# A minibinder interface with the exodeoxyribonuclease 7 small subunit

An isoleucine in a loop between helices stood out in the largely helical site on the target, the exodeoxyribonuclease 7 small subunit: its backbone formed a hydrogen bond with a tryptophan of the 78-residue starting minibinder. All structures and effects described here were predicted, and none was measured.

Target sequence: MEEGMTYEKAYNELEQITKEIENEIITVDVLADKVKRASELVEFCREKLRSAELEINKIISNRDPQISAQ

Starting design: SLREIADRFKNGEIKEEDDLVKEVIDDAIRNAKEPESMVGKDVFKTVEALVRWLFRQAPSLSDSEWDLIVDFIALLLQ

Computed backbone of the complex, before any changes:
Amino acid sequence: MEEGMTYEKAYNELEQITKEIENEIITVDVLADKVKRASELVEFCREKLRSAELEINKIISNRDPQISAQ
Amino acid sequence: SLREIADRFKNGEIKEEDDLVKEVIDDAIRNAKEPESMVGKDVFKTVEALVRWLFRQAPSLSDSEWDLIVDFIALLLQ
Repeated sequence: MEEGMTYEKAYNELEQITKEIENEIITVDVLADKVKRASELVEFCREKLRSAELEINKIISNRDPQISAQ
Repeated sequence: SLREIADRFKNGEIKEEDDLVKEVIDDAIRNAKEPESMVGKDVFKTVEALVRWLFRQAPSLSDSEWDLIVDFIALLLQ
């Protein structure tokens, strides 16, 4: 997503999808679309957390070259 | 495993909605990498909604539709 997708926006959209599944009478086709979107949002959130961890590891690597190979 | 739980429900071994939800969520928490994170907690809520949807729709689902929904739940839990 290039249009300013953020961790908070992705998290909020995931909660909205959950409410729609809980509260609406939906068909399998509609459910499939919602779950596909939910999966994309989860992967985005996990990648943002992983990227933050990697940035911290880069800072550590710049001060301790023993771990720069990772 | 999720597939084993789904099979037990389909075989009639799990009869109540809350029991199916509990089995799936307990399995999901046991296998989760970060069960206490905000995203992890929200994934469990989404999975619960899916399981409750699946329980209510099970009599009307084809075998292929059933397998698809179980696969969807598994995808979210990766």

That bond joined binder Trp53 to target Ile26. Binder helix 3 ran from target Tyr7 and Tyr11 to this loop, while helix 4 lay along target Leu31 to Ser39. Each round was compared with the running best, initially the starting design, and edits were carried forward only where stated.

## Helix 4 and the margins of helix 3

In round 1, R56W/L75V reduced predicted binding. Binder Arg56 had grazed target Glu22, and Leu75 had rested on target Ser39. The variant could not be placed reliably, and the effects of the two edits could not be separated.

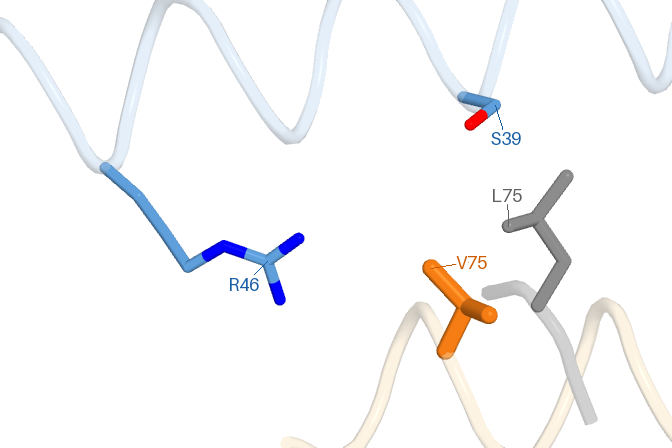
L75V beside target Ser39 and Arg46, with the old side chain gray, the new one orange and target residues blue. Only one of the repeated predictions is pictured each time, with dashes for its possible hydrogen bonds; a bond that most other predictions lack is treated as absent in the text.

K45M/L76Q ranked lower in round 2, with no dependable binding geometry. Binder Lys45 had only brushed target Thr18, whereas Leu76 had sat against target Val35, Ala38 and Ser39. A polar amide may have suited that mostly nonpolar patch poorly, though neither edit was tested alone.

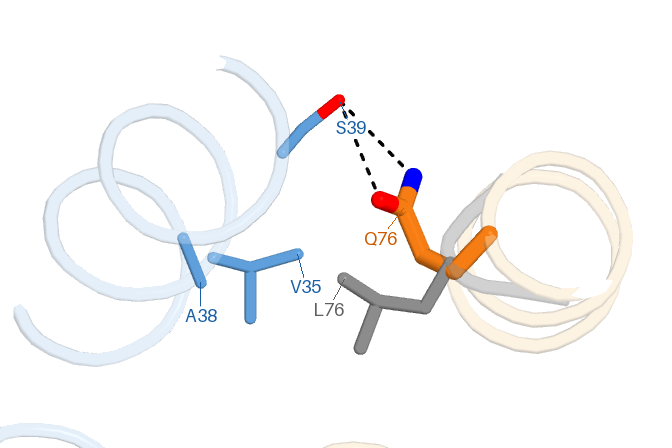
L76Q with target Val35, Ala38 and Ser39.

With I69L/L76M in round 3, predicted affinity was lower. Binder Ile69 had contacted target Leu31, and Leu76 the patch around target Ala38. Both replacements remained hydrophobic, which suggested that shape mattered, but the model was too uncertain to show how.

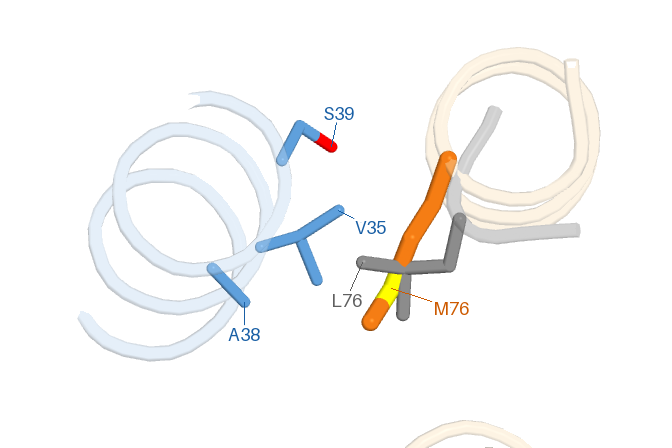
L76M near target Val35, Ala38 and Ser39.

The round 4 variant, I69F, was expected to be a weaker binder. An aromatic ring may have been too bulky where binder Ile69 had met target Leu31, although no trustworthy arrangement emerged to confirm this.

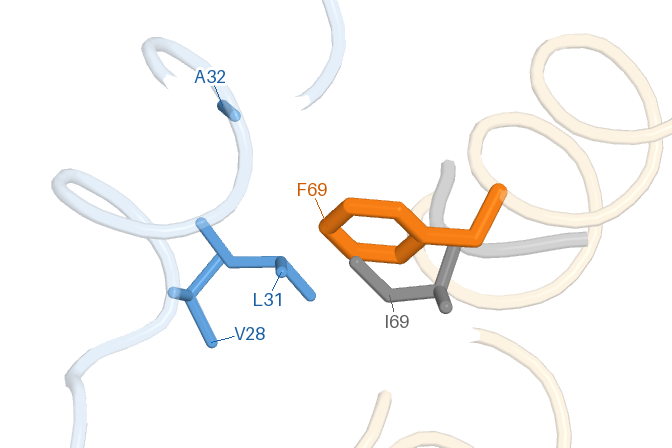
I69F with target Val28, Leu31 and Ala32.

V39I/K45N left predicted binding essentially unchanged in round 5. Binder Ile39 kept the valine's contact with target Cys45 but not that with Tyr7. Binder Asn45, like the lysine, only skimmed target Thr18.

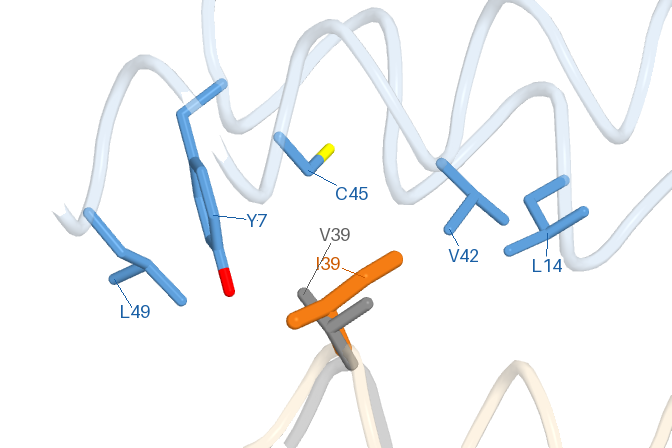
V39I among target Tyr7, Leu14, Val42, Cys45 and Leu49.

In round 6, E65A ranked about level with the running best. Binder Glu65 had scarcely reached target Val28, and alanine made no consistent contact, so there was apparently little to lose.

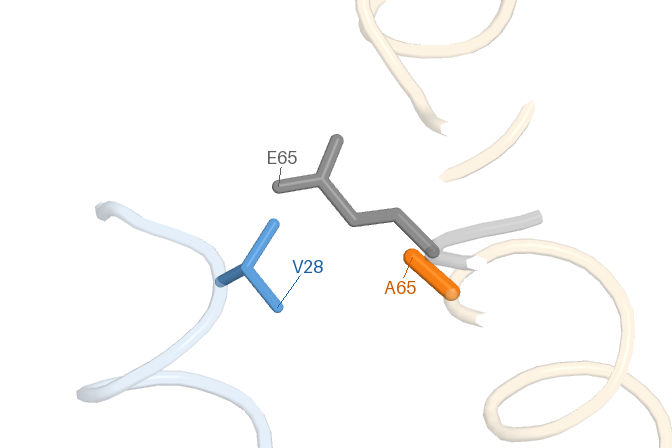
E65A beside target Val28.

After K45E in round 7, the modelled interface deteriorated, and the binder's placement became uncertain. The lysine's faint contact with target Thr18 did not explain this. Since neutral asparagine had been tolerated, the new negative charge was a plausible cause, given Glu15 and Glu22 on the same target helix.

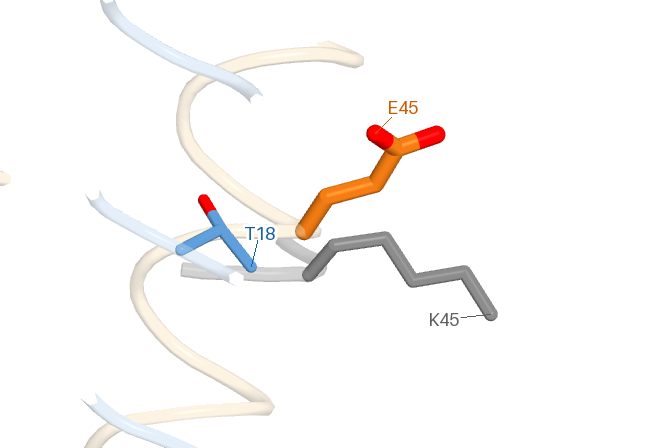
K45E beside target Thr18.

L76I lowered predicted affinity in round 8 and gave no well-defined complex. Isoleucine branches closer to the backbone than leucine and may have fitted target Val35, Ala38 and Ser39 less easily, at least in this design.

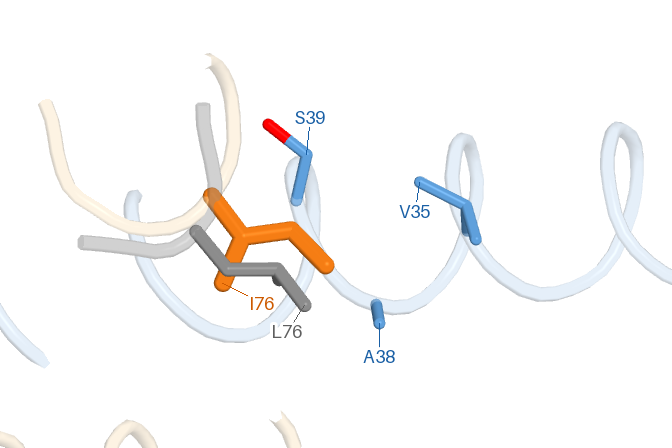
L76I with target Val35, Ala38 and Ser39.

## The patches around target Leu14 and Ala38

In round 9, D42M greatly improved predicted binding and became the running best. Binder Asp42 had contacted target Tyr11 and Leu14 while holding its negative charge near Glu15. Methionine kept both contacts and also lay against target Glu15 and Thr18. The gain probably combined relief of charge repulsion with wider coverage by a long, nonpolar side chain.

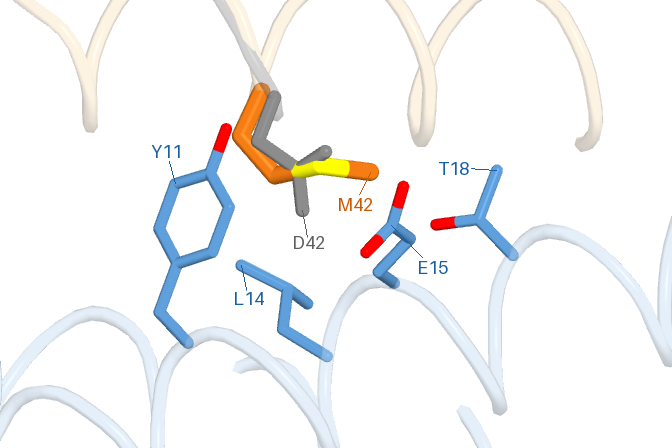
D42M with target Tyr11, Leu14, Glu15 and Thr18.

Round 10 repeated L76I, and this time predicted affinity was about the same. Isoleucine retained the leucine's contacts with target Val35, Ala38 and Ser39. Binder Met42 may have made the interface secure enough to absorb a change that the starting design could not.

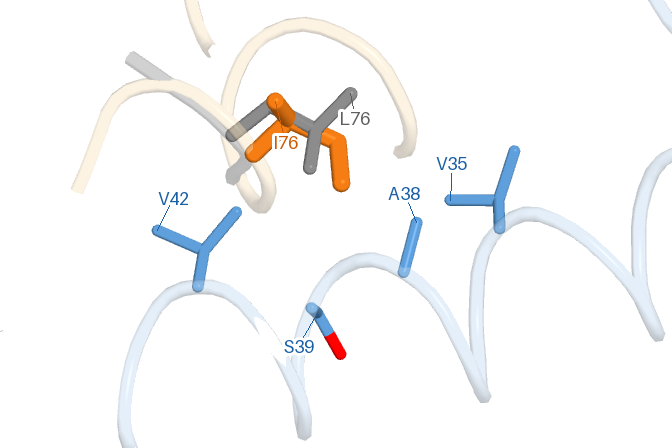
L76I near target Val35, Ala38, Ser39 and Val42.

M42V ranked lower in round 11. The binder's valine still met target Tyr11 and Leu14 but fell short of Glu15 and Thr18. Because valine is also uncharged, this implied that methionine's reach contributed beyond the removal of the aspartate's charge.

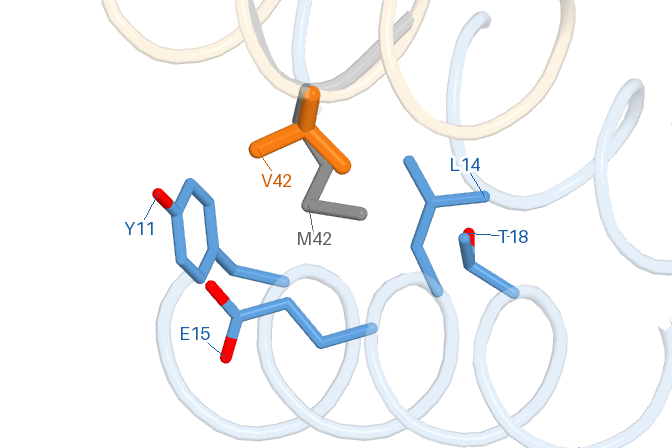
M42V with target Tyr11, Leu14, Glu15 and Thr18.

## The surface around target Val35 and the ends of helix 3

With M38P/F72K in round 12, the modelled interface improved, and both edits were kept. Binder Met38 had rested on target Tyr11, whereas proline only grazed Tyr7 and Tyr11. Binder Lys72 kept the phenylalanine's contact with target Val35 but lost Ala32.

Elsewhere, binder Leu61 and Ile69 gained target Val28, while Leu75 left target Ser39 and Leu76 left target Val35. This suggested a shift of helix 4, but the contacts did not explain the gain or assign it to either edit.

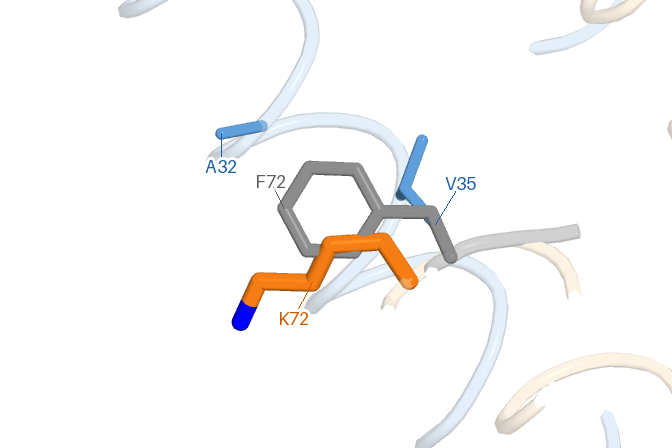
F72K beside target Ala32 and Val35.

V39L/W53K made no clear difference to predicted binding in round 13. Binder Leu39 lost target Tyr7, kept Cys45 and added Arg46 and Leu49. Binder Lys53 replaced the tryptophan's hydrogen bond with bonds to the target backbone at Ile21 and Glu24, and lay against target Ile21, Ile26 and Leu31.

Binder Gln57 took over the bond to target Ile26, the backbone of binder Leu76 bonded to target Arg46, and binder Leu50 lost target Leu31. These exchanges appeared to balance.

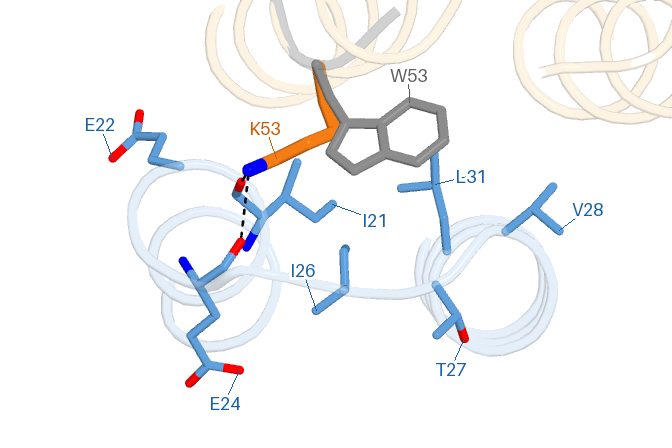
W53K among target Ile21, Glu24, Ile26, Val28 and Leu31.

L50V/K72L, in round 14, was expected to be a stronger binder and became the running best. Binder Val50 kept target Ile21 and Leu31 but gave up Val35. Binder Leu72 covered target Ala32, Val35 and Lys36, where lysine had met only Val35. Leucine plausibly suited this nonpolar surface and its neighbouring positive charge better, though neither edit was isolated.

Binder Leu75 and Leu76 regained target Ser39 and Val35, respectively, and the backbone of binder Gln78 bonded to target Arg46. Binder Ala49 lost target Glu22, and Leu61 lost target Val28.

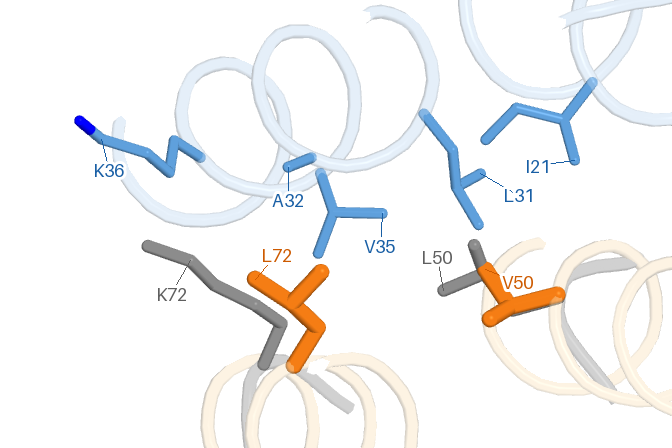
L50V/K72L with target Ile21, Leu31, Ala32, Val35 and Lys36.

In round 15, V50K/E65D sharply reduced predicted binding, leaving no credible model of the complex. Binder Val50 had nestled against target Ile21 and Leu31, and Glu65 had by then settled on target Val28. Burying a lysine's charge among hydrocarbon side chains seemed the likelier cause, as position 65 had earlier tolerated alanine, but the aspartate could not be excluded.

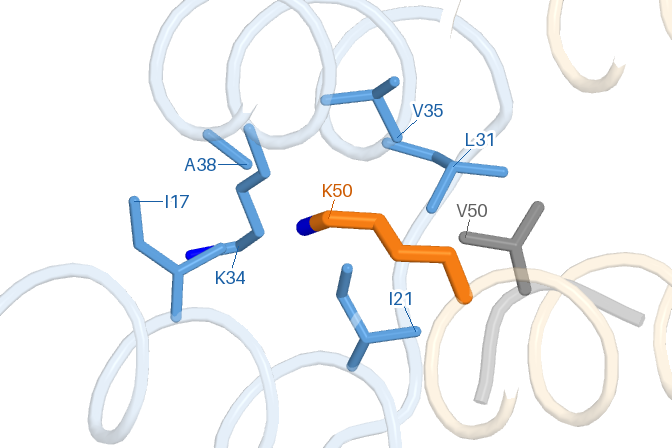
V50K, laid onto the earlier design's pose, among target Ile17, Ile21, Leu31, Lys34, Val35 and Ala38.

## Helix 4, the binder's tail and the start of helix 3

Predicted affinity held steady with I69V/Q78D in round 16. Binder Val69 still reached target Leu31, while Asp78 only brushed target Arg46 in place of the glutamine's backbone hydrogen bond. That terminal bond therefore seemed dispensable here.

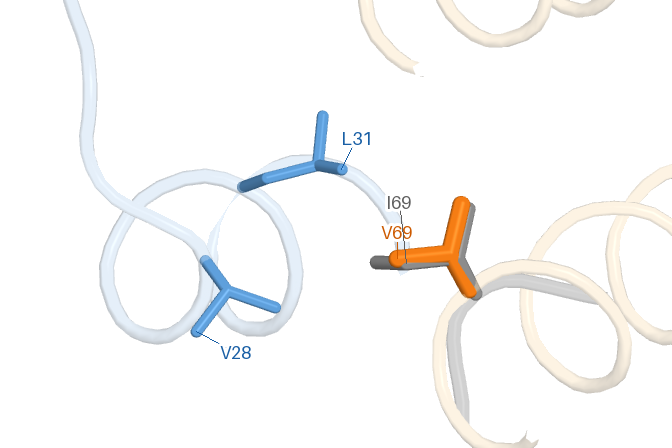
I69V beside target Val28 and Leu31.

P38I/I69M ranked alongside the running best in round 17. Binder Ile38 engaged target Tyr11 more fully than proline had, Met69 met target Val28 as well as Leu31, and binder Trp53 gained target Thr27. The added contacts brought no evident benefit.

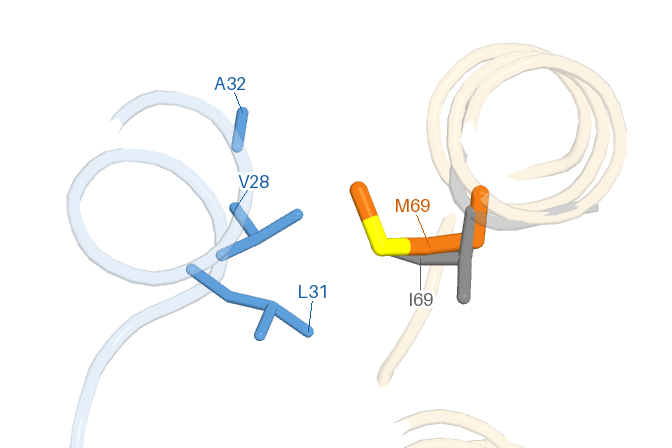
I69M with target Val28, Leu31 and Ala32.

With L72P in round 18, the modelled interface deteriorated. Proline retained target Val35 but lost Ala32 and Lys36, and binder Gln78 lost its bond to target Arg46. New contacts from binder Trp53, Ile69 and Leu76 to target Thr27, Ala32 and Val42, respectively, did not compensate. Proline lacks a backbone amide hydrogen and may also have distorted helix 4.

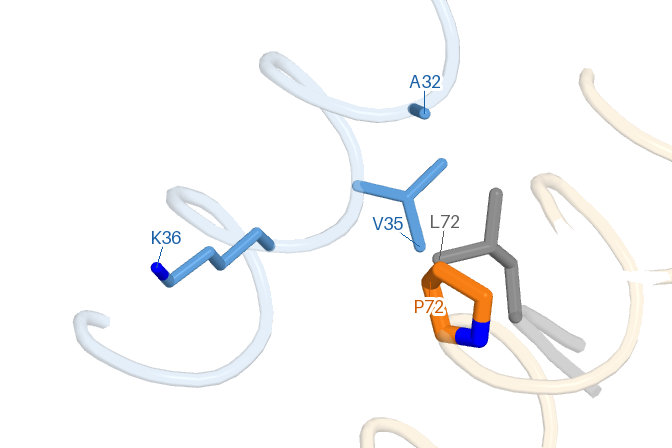
L72P with target Ala32, Val35 and Lys36.

## The middle of helix 3

In round 19, T46I left predicted binding about the same. Binder Thr46 had hydrogen-bonded to target Thr18, whereas isoleucine leaned on target Leu14. The backbone of binder Pro38 gained a bond to target Tyr11, and Met42 lost target Thr18. The new interactions apparently offset the old.

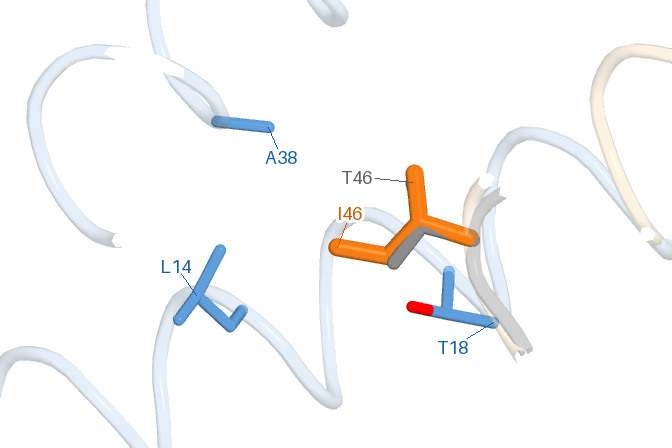
T46I with target Leu14, Thr18 and Ala38.

## The whole interface

The best design overall came from round 14. It differed from the start by M38P/D42M/L50V/F72L, ranked far higher and had a confidently predicted interface.

Final design: SLREIADRFKNGEIKEEDDLVKEVIDDAIRNAKEPESPVGKMVFKTVEAVVRWLFRQAPSLSDSEWDLIVDLIALLLQ

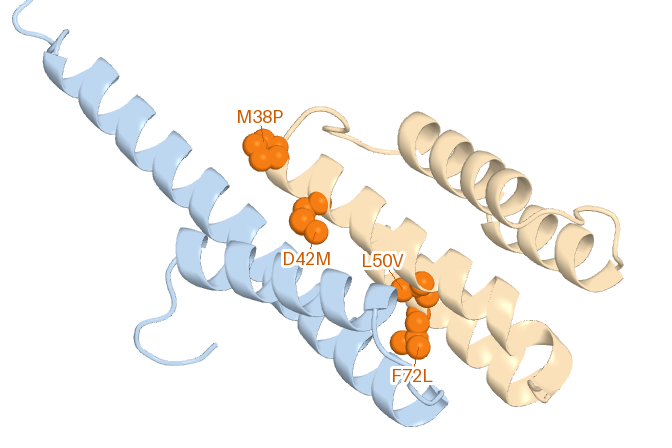
The final complex, with the target pale blue, the binder pale orange and side chains that differ from the start as orange spheres.

The predictions favored a largely nonpolar face across binder helices 3 and 4. The clearest preference was at binder position 42, for a long, uncharged side chain spanning target Tyr11, Leu14, Glu15 and Thr18. Binder Val50 and Leu72 were favored as a pair, placing compact aliphatic groups on target Ile21 and Leu31 and around target Val35.

Binder Trp53 covered the target loop and bonded to its backbone, although lysine was tolerated alongside V39L. Aliphatic residues suited binder positions 39, 69 and 76, with the last two more forgiving in designs carrying Met42. Binder Val43 and Leu75 completed the face, and position 46 accepted either a hydrogen-bonding threonine or a nonpolar isoleucine.

The predictions disfavored acidic residues at binder positions 42 and 45, a short side chain at 42, phenylalanine at 69 and proline at 72. On the less certain evidence of paired edits, they also disfavored a charge at 50 and a polar side chain at 76.